User: What surface does this nanobody cover on its target, a DUF3168 domain-containing protein from Lactobacillaceae?

Target: MRLADFYTSIKTQLTSDDIAVLFRQPTTNDTLPLVQVGVHTDSDASTKFGSELNEVEQQIDVWAENVSVIEFEEYVRQVKLSLSKCVRWDSLTVQTMIDESIGRDLRRALFLMTITI

Starting nanobody: EVQLVESGGGLVQPGGSLRLSCAASGRTSSLYRMAWFRQAPGQEREFVAGILVRHGMSLYADSVRGRFTNSRDNSKNTLYLQMNSLRAEDTAVYYCAALPKVTGDNYYDPEVYDYWGQGTLVTVSS

Structure prediction before any mutation:
Amino acid sequence: MRLADFYTSIKTQLTSDDIAVLFRQPTTNDTLPLVQVGVHTDSDASTKFGSELNEVEQQIDVWAENVSVIEFEEYVRQVKLSLSKCVRWDSLTVQTMIDESIGRDLRRALFLMTITI
Amino acid sequence: EVQLVESGGGLVQPGGSLRLSCAASGRTSSLYRMAWFRQAPGQEREFVAGILVRHGMSLYADSVRGRFTNSRDNSKNTLYLQMNSLRAEDTAVYYCAALPKVTGDNYYDPEVYDYWGQGTLVTVSS
């Protein structure tokens, strides 16, 4: 599976579940909540006998306004469920935090996902 | 097609409360967002509050945060706006808007929305 096919699957599935997704840095014109597909690390695990295997560490962020923690956690759960319909990850960790980098408090869920493609 | 009908507007004193309703009918099963906008005389429509129809997460303009609350009754396809601690500057015609498709657009912008109600007048005056 190519990385572009992986990204297309994510976009299609999230959109079908009414979850907005971007493959770029959000701007002040982008309305929250949204999912950002961010940077990745690609590790070549291919064998020299013709197997092509890449381990990808993909960062995915869920951004929201500073809504209640209950509302945010439910939205994060819905994002995870949507992703689970199109991705078989080797591992996933989710860390939630308050992000202050743009001059106001935002809720952020950082998904660190590993897949083999 | 989606039709939207607002109700619940009226005259209240400063500090009072009103609850607006927006009943949606037609092809409502695929709505992505619903929102409240308002327009005072001589002004452009401005975003007040919005909600993701499926996921229920609400978004508020800074001027109303903490005073106004969205909620939605999915069984009745009705969006509510509970307006508390009303001020003179909240006087406007309040409009319900709906958007049926997921986009990356600026949902504070009224031009993004496909469907609109006729509006309900809210007057805050002593």

Reply: It covers a patch of helices and loops: the target's acidic D17 and D18 beside nonpolar I19 and A20, a loop from N29 to P33, and a helical face around Y75. Numbering runs sequentially along each chain, with no antibody scheme. All structures and binding changes here are computed predictions, not measurements.

User: With the start as our working design, can Y32→W, M57→F and Y107→F together be regarded as beneficial?

Reply: No, they are predicted to be highly detrimental. Originally, binder Y32 rests against target D18, binder M57 against target P33, A64, V67 and Y75, and binder Y107 against target T31. The mutant cannot be placed reliably, so its contacts are unknown and no single edit can be blamed.

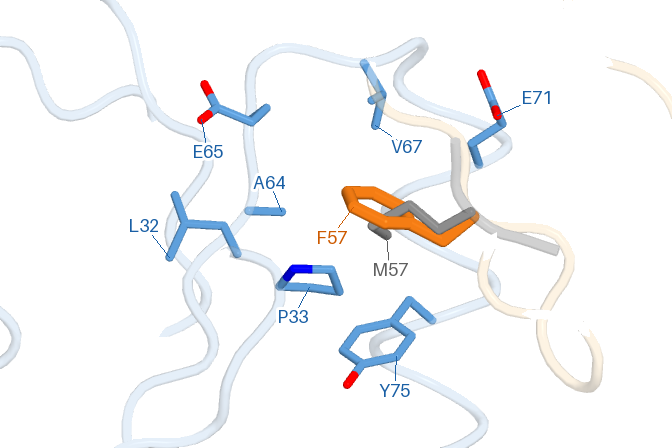
M57→F near target P33, A64, V67 and Y75, with the old side chain gray, the new one orange and target residues blue. Only one of the repeated predictions is pictured each time, with dashes for its possible hydrogen bonds; a bond that most other predictions lack is treated as absent in the text.

User: Sort L31→M with G104→P into one of three bins: stronger, weaker or unchanged.

Reply: Stronger, by prediction, and this becomes the working design. Binder position 31 only grazes target D18 either way. Binder G104 hardly reaches target D30, whereas proline sits against target L22 and forms a backbone hydrogen bond with target T31. Proline may add nonpolar contact and stiffen CDR3, though its effect is not isolated.

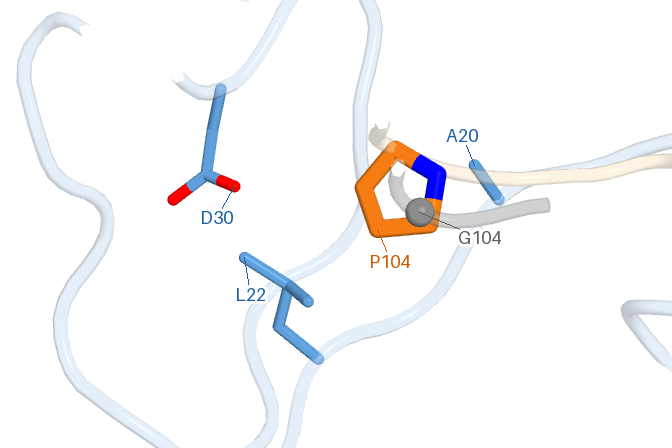
G104→P beside target A20, L22 and D30.

User: Do M31→N and V102→N render the binder less effective?

Reply: Yes, far less effective in the model. Binder M31 only brushes target D18, but binder V102 nestles among target T15, D18 and A20. A polar amide may suit that partly nonpolar spot poorly, although the mutant has no trustworthy structure to confirm this.

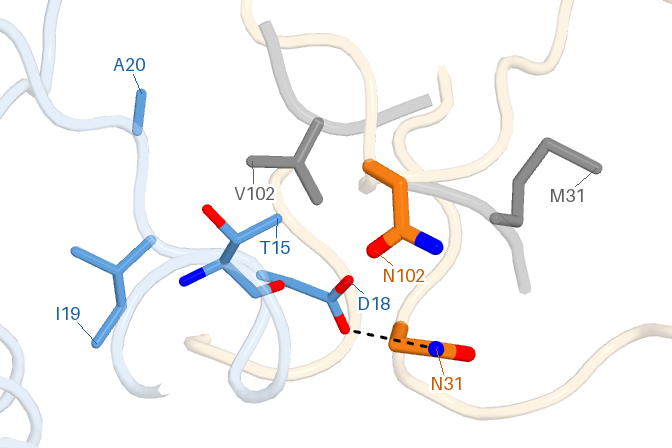
V102→N and M31→N with target T15, D18, I19 and A20.

User: After R33→I, S58→T and Y107→R, does binding go down?

Reply: No, predicted binding goes up, and all three edits join the working design. Binder I33 gives up arginine's contacts with target T31 and L32. Binder T58 hydrogen-bonds to target E71, which serine scarcely reached. Binder R107 keeps its backbone bond to target T31 and adds hydrogen bonds to that threonine and the backbone of target P33. Arginine's long, donor-rich side chain suits exposed loop carbonyls, but this mutant alone cannot apportion the credit.

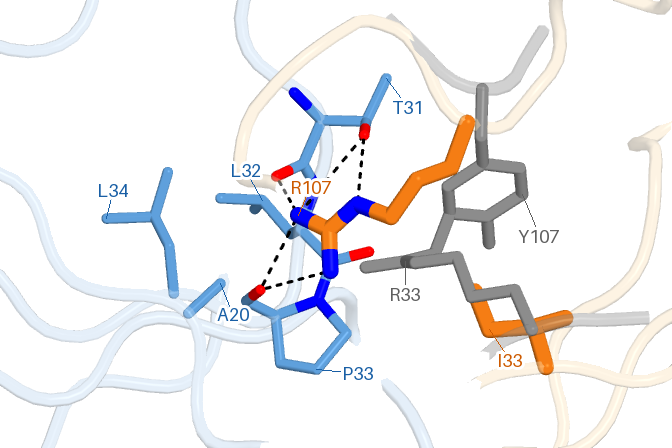
Y107→R and R33→I beside target T31, L32 and P33.

User: Would ordering V112→I give me a better binder than I have now?

Reply: Yes, a better one is predicted, so the working design takes I112. Neither side chain makes lasting contact with the target, and binder R54 stops leaning on target D18. The contacts do not explain the gain.

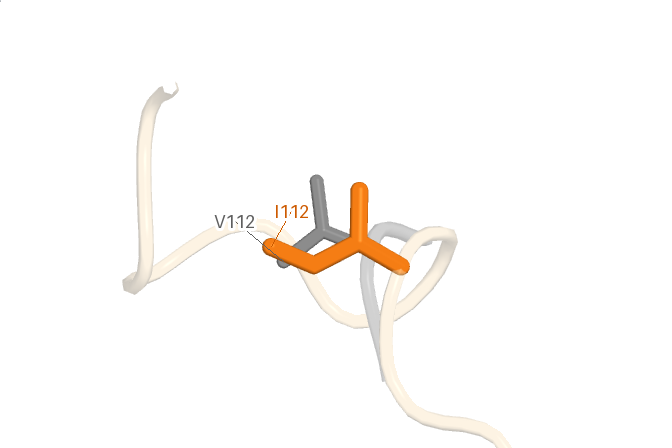
V112→I, with no target residue close enough to draw.

User: Can V102→E with T103→V be regarded as beneficial?

Reply: No, the pair is computed to be strongly detrimental. Binder E102 still touches target D18 and A20 but loses valine's contacts with target T15 and I19. Binder position 103 loses only a faint touch on target A20, while binder P104 leaves target L22. A carboxylate beside the target's acidic D18 is a plausible cost.

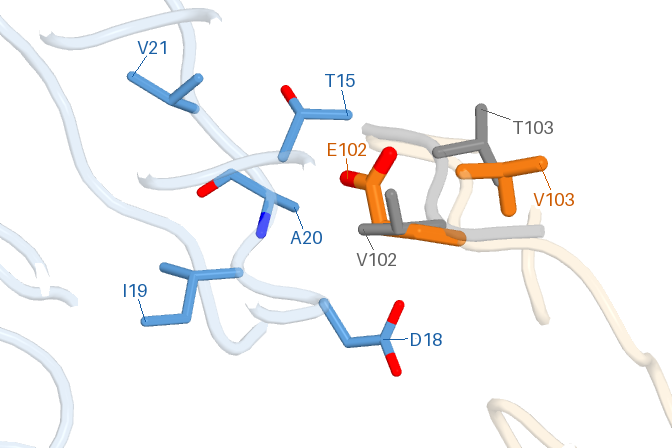
V102→E and T103→V near target T15, D18, I19 and A20.

User: Which bin does L59→M belong in: stronger, weaker or unchanged?

Reply: Essentially unchanged in the prediction, so the working design keeps L59. Leucine skims target L32 and P33, and methionine skims only the former. So marginal a contact probably does little to distinguish similar nonpolar side chains.

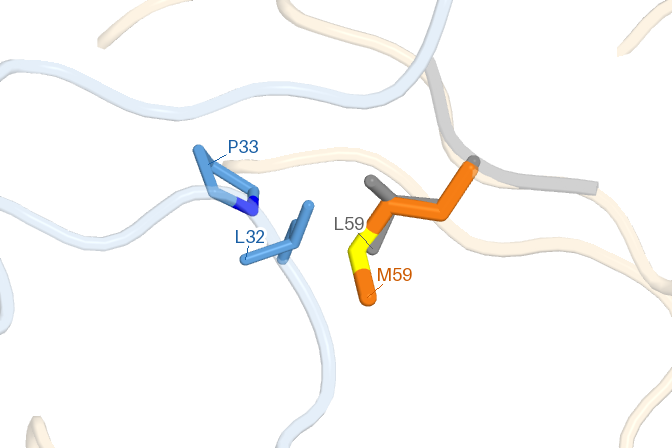
L59→M beside target L32 and P33.

User: Do L59→G, P104→L and Y108→K make the binder less effective?

Reply: Yes, it is predicted to be much less effective. Binder L104 reaches target A20 and V21 as well as L22, but binder K108 loses tyrosine's contact with target T31, and binder G59 makes no stable contact. The lost aromatic contact, or a looser backbone from removing proline and adding glycine, may outweigh leucine's reach.

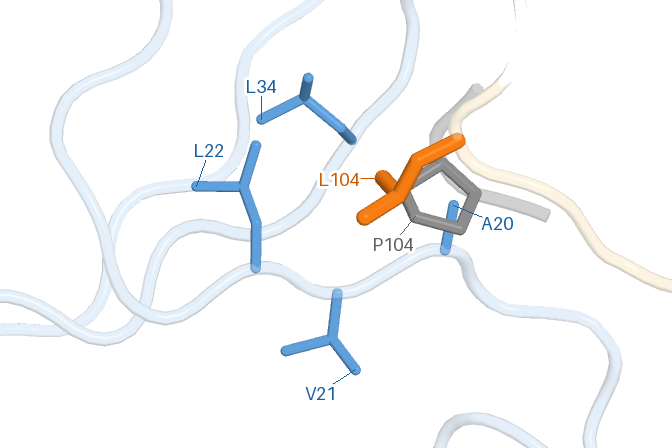
P104→L with target A20, V21, L22 and L34.

User: After M31→A, H55→F and V102→A, does binding drop?

Reply: Yes, modelled binding drops sharply. Binder F55 still lies against target I19, Y75 and Q78, but its ring cannot make histidine's hydrogen bonds to the backbone of target D17 and D18. Binder A102 touches only target D18, and binder A31 loses its light contact there. Both the missing bonds and the smaller side chain at 102 could contribute.

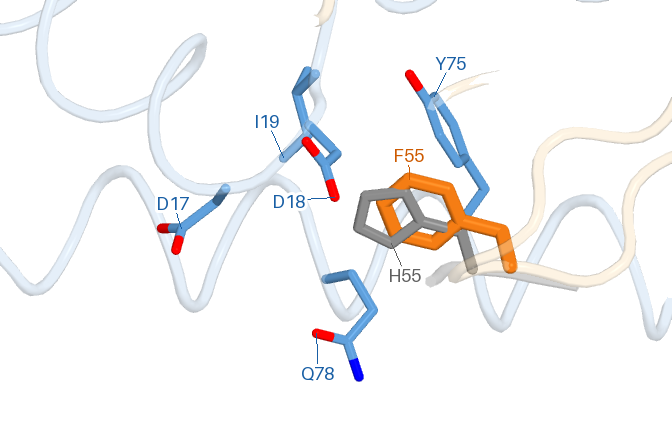
H55→F among target D17, D18, I19, Y75 and Q78.

User: Would ordering V102→D get me a better binder?

Reply: No, a far worse one is expected. Valine fits against target T15, D18, I19 and A20, whereas aspartate holds no steady contact. Binder K101 gains a salt bridge to target D18, but binder P104 and D105 lose their contacts with target L22 and T31 respectively. This lone edit suggests that the site rejects a negative charge in place of a nonpolar group.

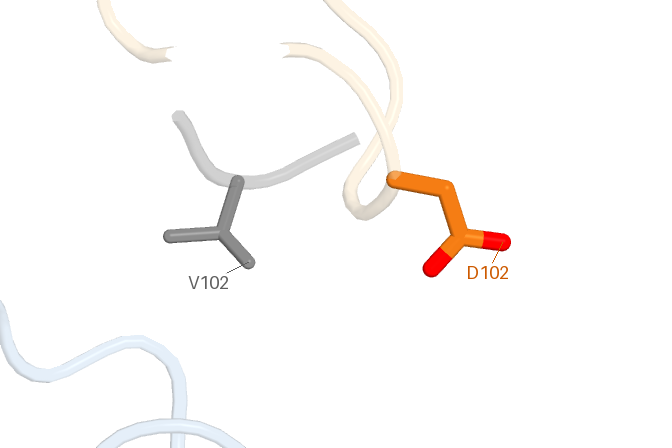
V102→D, with the old binder laid onto the new pose and no target residue close enough to draw.

User: Can Y32→F be considered beneficial for engaging the target?

Reply: No, it is predicted to be very detrimental. Both rings rest against target D18. Elsewhere, binder R107 loses a hydrogen bond to target T31, while binder P104 and N106 gain backbone bonds. The tyrosine hydroxyl seems to matter, but the contacts do not show why.

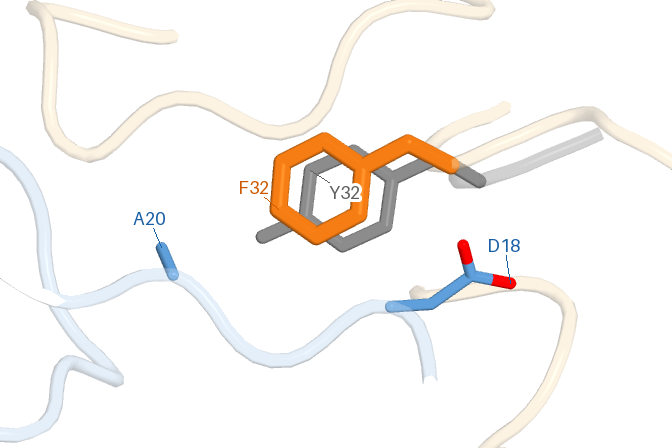
Y32→F beside target D18 and A20.

User: How would you sort V102→H with R107→S: stronger, weaker or unchanged?

Reply: Much weaker, as computed. Binder H102 keeps none of valine's contacts, perhaps because it is too bulky and polar. Binder S107 still touches target T31 and bonds to it through its own backbone, but loses arginine's other hydrogen bonds to target T31 and P33.

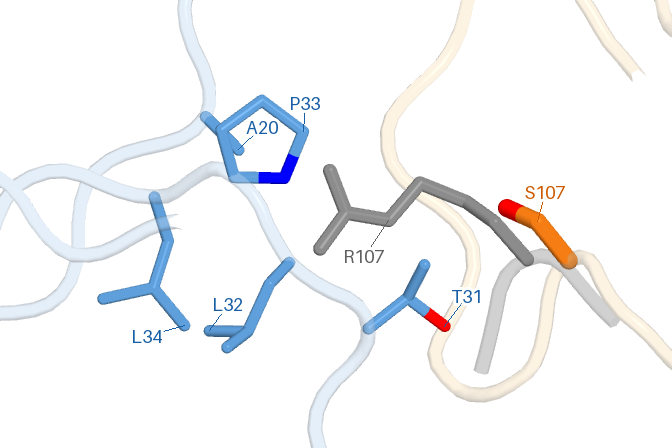
R107→S near target T31, L32 and P33.

User: Does R107→E render the binder less effective?

Reply: Yes, predicted binding is far poorer. Glutamate cannot donate the hydrogen bonds that arginine offers the backbone of target T31 and P33, and it may be repelled by the loop's carbonyls. That remains inference, since the model finds no dependable placement for this mutant.

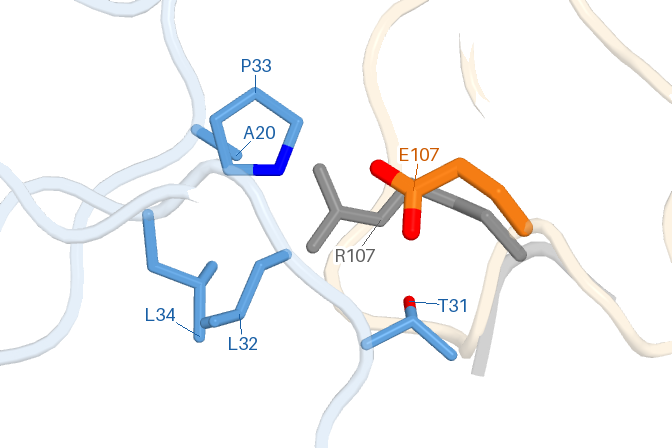
R107→E, with the mutant laid onto the earlier design's pose, near target T31, L32 and P33.

User: After R107→S alone, does binding go down?

Reply: Yes, it goes down in the prediction. The binder's backbone bond to target T31 survives, but serine appears too short to replace arginine's side-chain bonds to the loop. The loss is milder than when V102→H accompanies it, suggesting that the histidine carries its own cost.

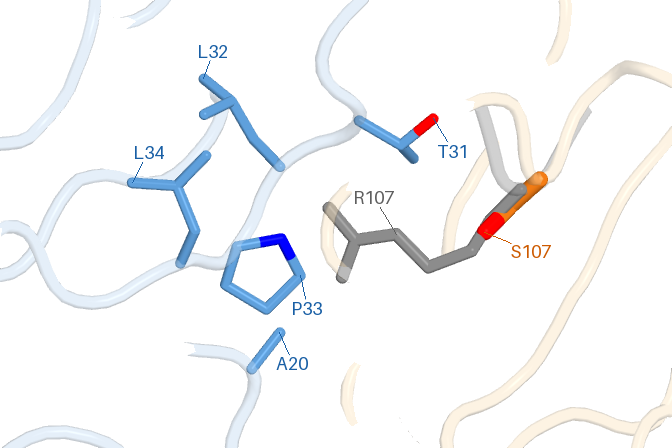
R107→S with target A20, T31, L32, P33 and L34.

User: Would ordering R54→K, H55→N and N106→T give me a better binder?

Reply: No, a much worse one is predicted. Binder K54 keeps the salt bridge to target D17. Binder N55 gains a hydrogen bond to target Q78 but loses contact with target I19 and the backbone of target D17 and D18. Binder T106 trades contact with target T31 for a backbone bond to target N29. Losing histidine is a plausible cause, though not an isolated one.

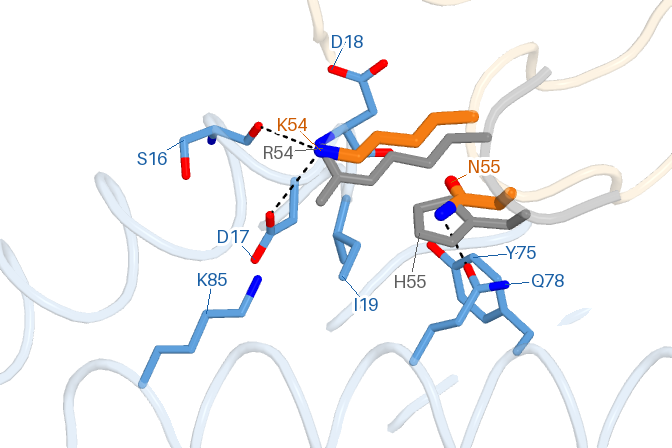
H55→N and R54→K near target D17, D18, I19, Y75 and Q78.

User: Which design comes out best, and what does this target want?

Reply: The working design carrying L31→M, R33→I, S58→T, G104→P, Y107→R and V112→I is best. It is predicted to bind far better than the start, with a confidently modelled interface.

Final sequence: EVQLVESGGGLVQPGGSLRLSCAASGRTSSMYIMAWFRQAPGQEREFVAGILVRHGMTLYADSVRGRFTNSRDNSKNTLYLQMNSLRAEDTAVYYCAALPKVTPDNRYDPEIYDYWGQGTLVTVSS

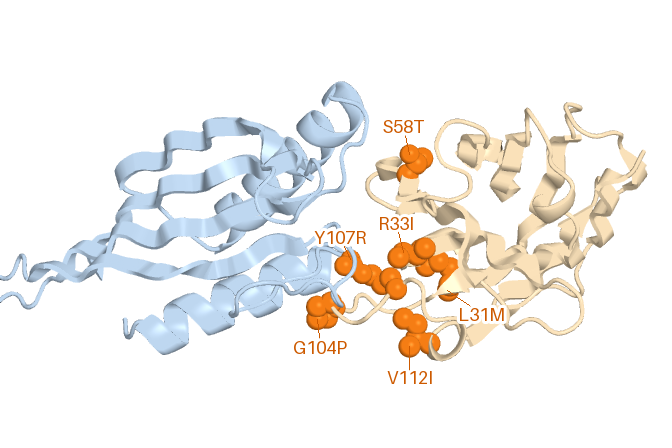
The final complex, with the target pale blue, the binder pale orange and side chains that differ from the start as orange spheres.

In CDR3, the predictions favor a compact, nonpolar valine at 102 against target T15, D18, I19 and A20, and an arginine at 107 donating hydrogen bonds to target T31 and P33. In CDR1, they favor tyrosine over phenylalanine at 32. Single edits support each choice, as they do isoleucine at binder position 112, which has no steady target contact.

Support for the rest comes from combined edits. Binder H55 offers a ring that also hydrogen-bonds to the backbone of target D17 and D18, and binder T58 offers a hydroxyl near target E71. Binder P104 meets target L22, and binder Y108 meets target T31. The modelled interface also retains binder M57 in the nonpolar patch around target V67 and Y75, and the positive charge of binder R54 beside target D17.

The predictions disfavor acidic residues at binder positions 102 and 107, and a short serine at 107. Every mutant replacing binder V102 or H55 is also computed to bind far worse, so both are best kept.